Engineer: The target is the copper chaperone PCu(A)C from the Rhizobium/Agrobacterium group: MFIRNIATYAVLGTMLAFGSAQAHGFKLGQIEIGHPYSRAMLPMAKVGGGYFKITNNGPADRLVSVTSDRAGSVELHEMKMNGAVMQMRELEAGIAIPANTTVELKPGSYHLMFINVPQPFKEGEMIKATLVFEKAGSVDVEFAVGPGAGDKGSDAHAEHGK

The starting design is a 94-residue helical minibinder: QEEEDEEEFEEYFELFSILMRSLEYVFERGPDNPKEFRAFLRAVFEEMERIFREVKSPRFFRFFVREFKKLAKKYPDFAEEIRRFIKRIRRRFQ

Where does it sit?

Analyst: Across a methionine-rich surface of strands and adjoining loops. All structures and binding effects here are computed, not measured. Each candidate is compared with the reference, the best design so far.

Engineer: In binder helix 1, E7 has no steady contact and S22 hydrogen-bonds to the backbone of target K46 and V47. How would E7R+S22A change the interaction?

Analyst: It likely wouldn't change predicted binding, so the reference stays. Binder R7 finds no partner, while A22 loses the hydrogen bonds but rests against target V47, which may compensate.

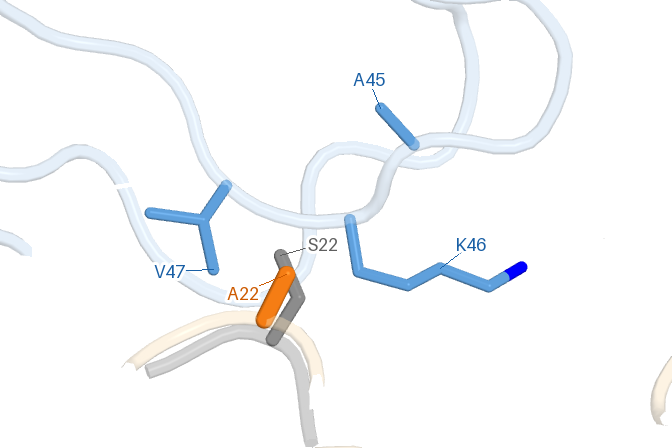
S22A beside target A45, K46 and V47, with the old side chain gray, the new one orange and target residues blue. In every panel, a dashed line is a polar contact in that particular model; the text goes by what most predictions agree on, which may be fewer bonds.

Engineer: Binder Y25, in helix 1, lies against target K46, I115 and N116, hydrogen-bonding to the last. Binder E47, in helix 2, touches target L42, and E8 is free. Does E8L+Y25T+E47I weaken or strengthen binding?

Analyst: It weakens predicted binding. Binder T25 reaches only target K46, while I47 keeps its contact and L8 makes none. Losing the ring is a plausible cause, though it isn't isolated.

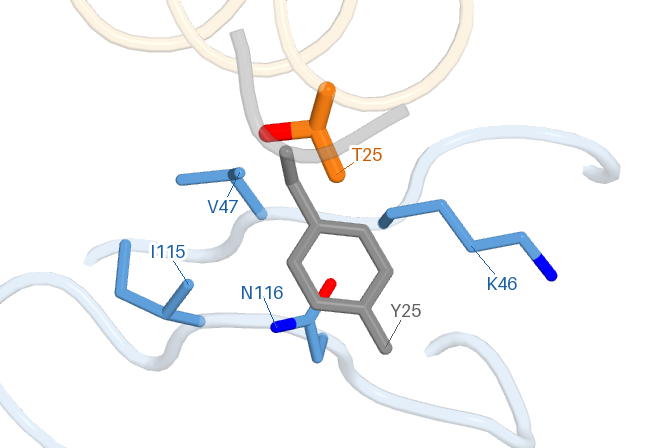
Y25T beside target K46, V47, I115 and N116.

Engineer: Binder R21, in helix 1, covers target V47, M113 and I115 and forms a salt bridge with E75. Binder R66, in helix 3, hydrogen-bonds to target M86's backbone. Explain briefly how R21L+R66Q changes binding.

Analyst: It erodes modelled binding. Binder L21 retains only target V47, Q66 disengages, and the pose shifts. Leucine has neither arginine's reach nor its charge, but either substitution could be responsible.

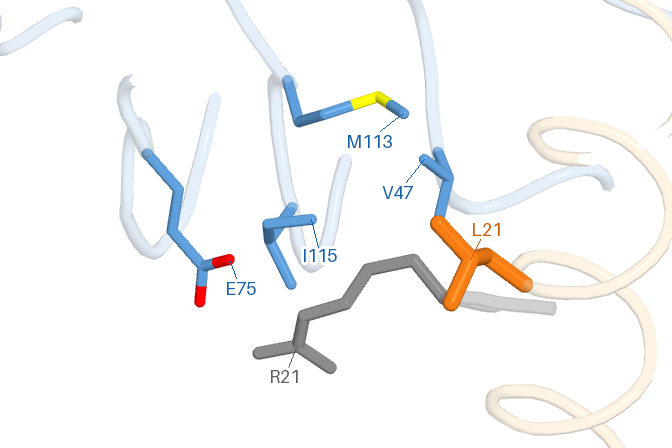
R21L beside target V47, E75, M113 and I115.

Engineer: How would R21K+E47P change the interaction, replacing that bridging arginine and the glutamate beside target L42?

Analyst: It would be expected to weaken it. The contacts don't explain why: binder K21 keeps the packing and salt bridge and adds target H77, and P47 still meets target L42. Proline may strain helix 2, or lysine may fit less well.

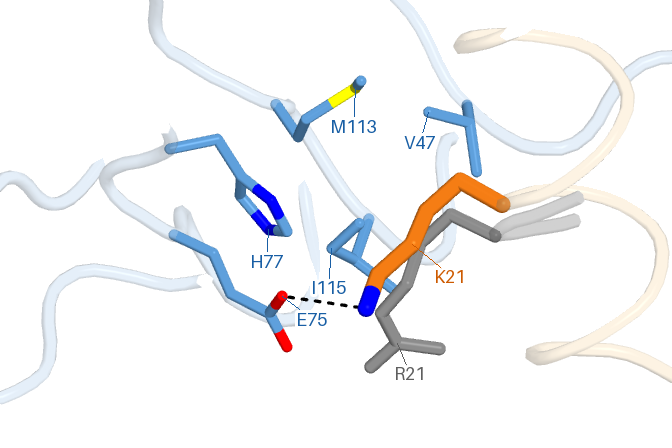
R21K beside target V47, E75, H77, M113 and I115.

Engineer: R21Q+R66V replaces the arginines that engage target E75 and M86. Does it weaken or strengthen binding?

Analyst: It weakens predicted binding greatly. Binder Q21 touches target V47 and M113 but loses I115 and the salt bridge, and binder V66 has no lasting contact. Losing both polar links probably matters.

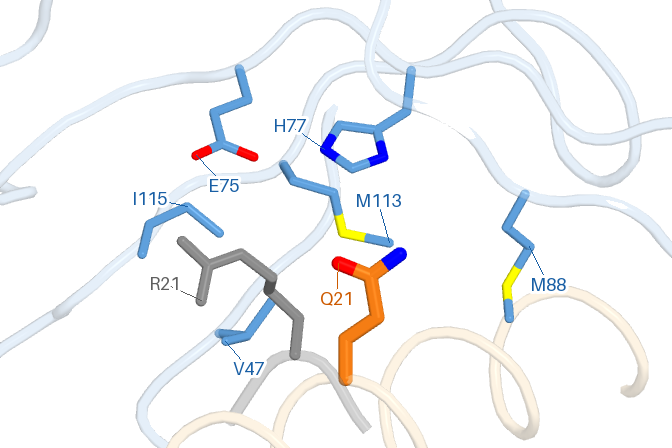
R21Q beside target V47, E75, H77, M88, M113 and I115.

Engineer: Binder E10, in helix 1, touches target G108, and R66 has its backbone hydrogen bond. What does E10M+R66Y do?

Analyst: It boosts computed binding and becomes the reference. Binder M10 adds target M86, while Y66 lies against target V85 and Q87 and hydrogen-bonds to the latter. Both extend packing around a nonpolar patch, so either may contribute.

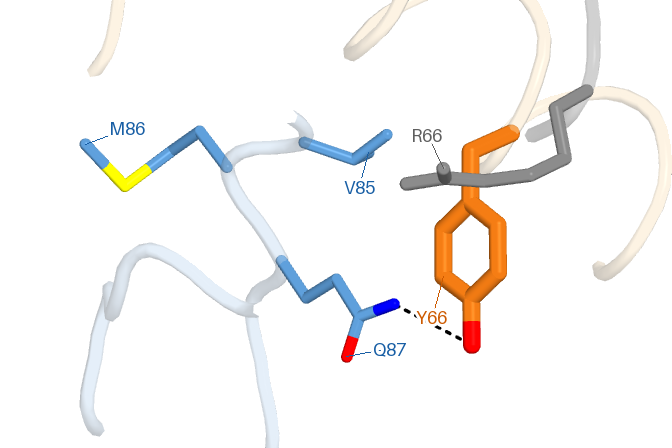
R66Y beside target V85, M86 and Q87.

Engineer: Binder E14, in helix 1, touches target P107 and hydrogen-bonds to Y51. Binder Y25 has its bond to target N116. How would E14T+Y25F change the interaction?

Analyst: Little change is predicted, and neither is kept. Binder T14 trades its bond to target Y51 for one to the G108 backbone and adds H111. Binder F25 preserves the ring's packing without the hydrogen bond. Both could be neutral, or they could cancel.

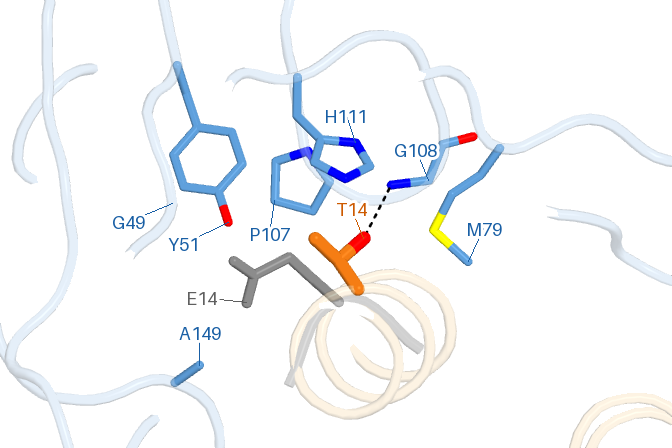
E14T beside target Y51, M79, P107, G108 and H111.

Engineer: Binder E4 sits in a loop without steady contact, and Y25 spans target K46, I115 and N116. Does E4I+Y25D weaken or strengthen binding?

Analyst: It sharply weakens modelled binding. Binder I4 stays unengaged, and D25 only grazes target K46, V47 and N116. A short carboxylate apparently cannot replace the ring's broad surface, even near a lysine.

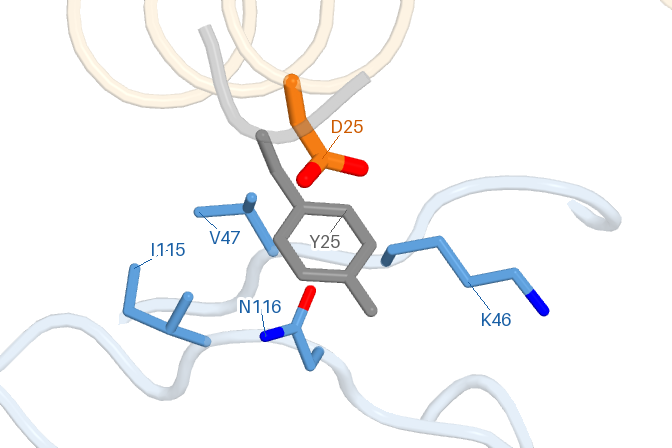
Y25D beside target K46, V47, I115 and N116.

Engineer: Binder F13, in helix 1, rests on target M79 and M86, while E14 and Y66 bond to target Y51 and Q87, respectively. Explain briefly how F13E+E14K+Y66Q changes binding.

Analyst: It severely erodes predicted binding. The binder repositions, with E13 against the same methionines, K14 bonding to target Y110's backbone, and Q66 out of contact. Charge on a nonpolar patch is probably costly, though all three may contribute.

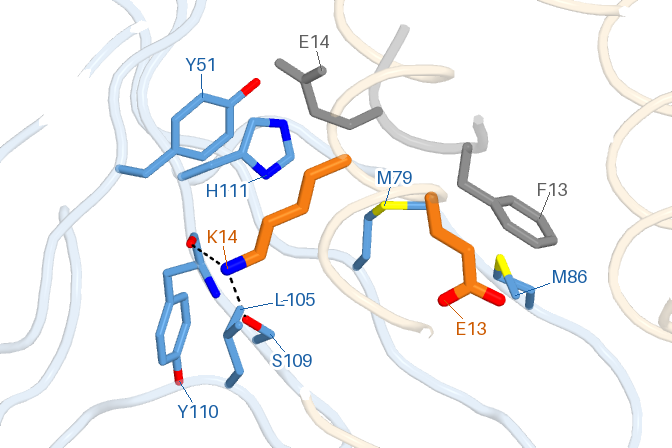
E14K and F13E beside target Y51, M79, M86, Y110 and H111.

Engineer: In helix 1, binder E8 brushes target H157, and E11 touches target P107 and forms a salt bridge with R39. How would E8T+E11F change the interaction?

Analyst: It would be expected to weaken it. Binder T8 has no steady partner, and F11 leans on target R39 and A149. That packing seems a poor replacement for the charge pair.

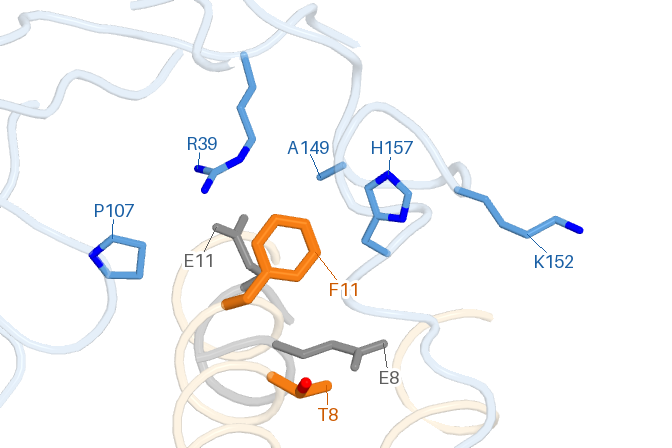
E11F and E8T beside target R39, P107, A149, K152 and H157.

Engineer: Also in helix 1, binder F9 is free, E14 meets target Y51 and P107, and binder L15 touches target A149. Does F9L+E14T+L15Y weaken or strengthen binding?

Analyst: It strengthens predicted binding greatly, and all three enter the reference. Binder T14 nestles among target Y51, M79, P107 and H111 and bonds to the G108 backbone. Binder Y15 covers target A149 and G150. Binder L9 stays free, and Y66 loses its hydrogen bond. Since E14T brings no gain alongside Y25F, the wider coverage by Y15 is a tempting explanation, but no substitution is isolated.

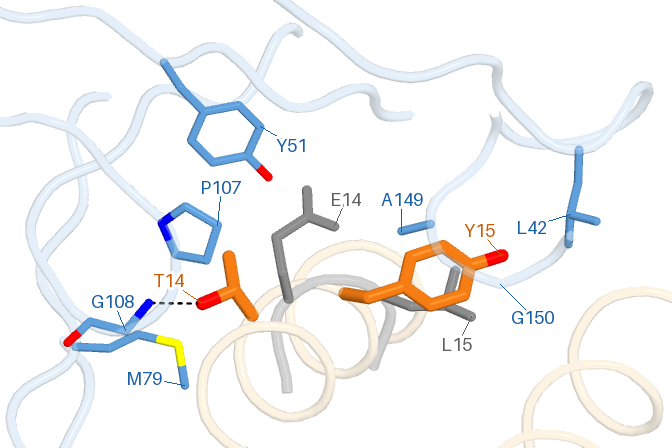
E14T and L15Y beside target Y51, M79, P107, G108, A149 and G150.

Engineer: Binder F13 still rests on the methionines, S22 bonds to the target backbone, and Y25 to target N116. Briefly, what does F13M+S22N+Y25F do?

Analyst: It erodes computed binding. Binder M13 loses target M79, F25 loses its hydrogen bond, and N22 keeps the backbone bonds while adding target A45. Thinner methionine packing or a bulkier residue at 22 could be responsible.

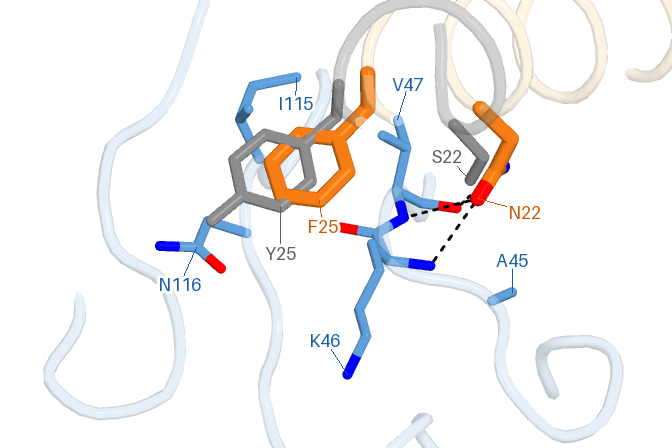
Y25F and S22N beside target A45, K46, V47, I115 and N116.

Engineer: In helix 2, binder A43 skims target L42 and M44, and binder E54 has no steady contact. How would A43S+E54Q change the interaction?

Analyst: It likely wouldn't change modelled binding, and the reference stands. Binder S43 settles against target M44 and Q54 remains free, suggesting peripheral positions that tolerate mild changes.

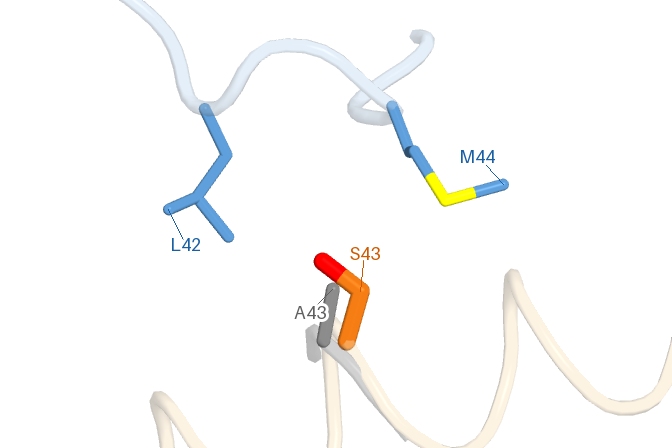
A43S beside target L42 and M44.

Engineer: Binder I18, in helix 1, contacts target V47, G48 and M113. Binder F63, in helix 3, contacts target M79, M86 and M88, and binder E7 is free. Does E7D+I18V+F63W weaken or strengthen binding?

Analyst: Neither; predicted binding is steady, and the reference stays. Binder V18 loses target M113, W63 loses target M79, and D7 stays free. The remaining hydrophobic packing may suffice.

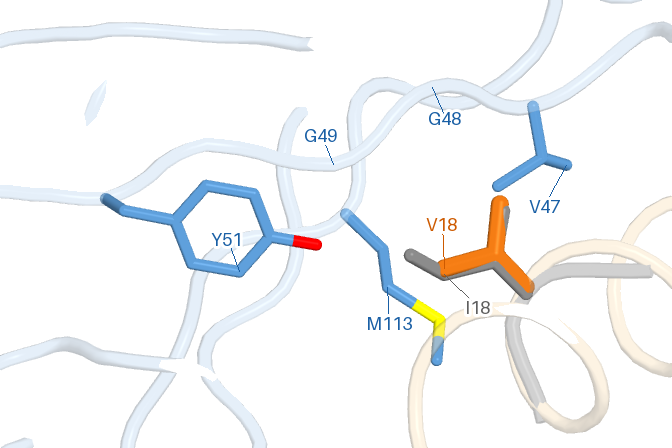
I18V beside target V47, G48, G49, Y51 and M113.

Engineer: Binder M10 touches target M86 and G108, and binder Y25 spans target K46, I115 and N116. Explain briefly how M10Y+Y25F changes binding.

Analyst: It leaves computed binding about as is, so neither is adopted. Both new rings keep the old packing partners, which suggests that the lost hydrogen bond to target N116 is dispensable.

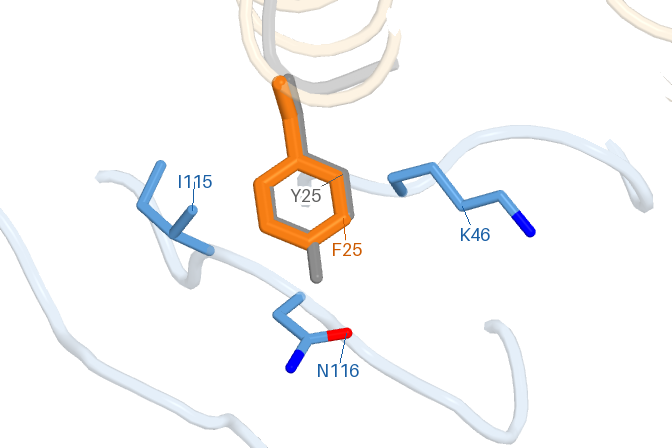
Y25F beside target K46, I115 and N116.

Engineer: Binder Y12, in helix 1, is free, F13 meets target M79 and M86, and binder Y15 covers target A149 and G150. How would Y12D+F13W+Y15F change the interaction?

Analyst: It would be expected to weaken it. Binder D12 gains a salt bridge to target K152 and W13 adds target M81, but F15 loses target G150, and binder F63 loses target M79. The missing hydroxyl, tryptophan's bulk or aspartate's poor helix propensity might outweigh the gains.

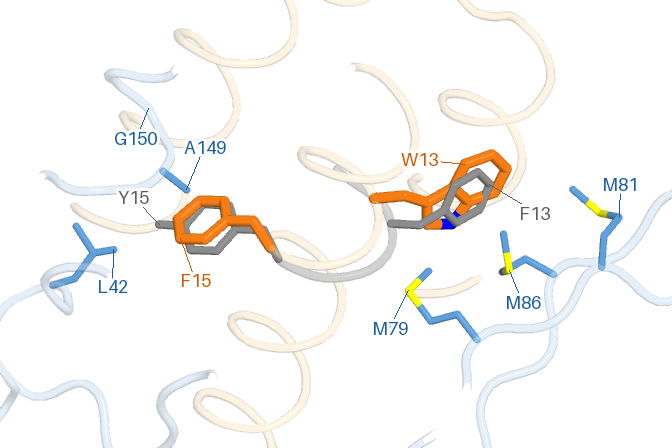
F13W and Y15F beside target M79, M81, M86, A149 and G150.

Engineer: Which design is best overall?

Analyst: The one carrying F9L+E10M+E14T+L15Y+R66Y, predicted to bind far better than the start, with a confidently modelled interface: QEEEDEEELMEYFTYFSILMRSLEYVFERGPDNPKEFRAFLRAVFEEMERIFREVKSPRFFRFFVYEFKKLAKKYPDFAEEIRRFIKRIRRRFQ

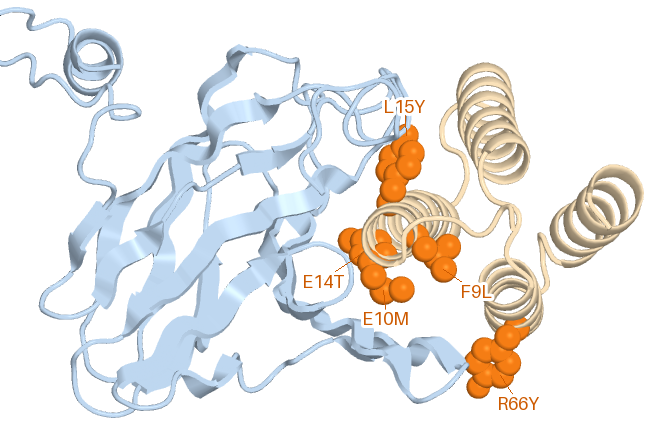
The whole final complex, with the target pale blue, the binder pale orange and side chains that differ from the start as orange spheres.

Engineer: What does this target want from a binder?

Analyst: The predictions favor an interface carried by helix 1, though every lesson comes from combined substitutions. They favor an acid at binder 11 facing target R39, arginine at 21 reaching target E75, and an aromatic ring at 25 against target K46, I115 and N116. The target's methionines suit phenylalanine at binder 13 and large hydrophobic side chains at 10 and 63. Binder 18 accepts isoleucine or valine, and 22 a small residue. The modelled gains come with M10 plus Y66, and with T14 plus Y15 alongside L9.

The predictions disfavor short polar residues at binder 25, losing the charge at 11 or 21, putting charge against the methionines, and proline within helix 2. They also caution that added contacts, even a salt bridge, need not improve a design.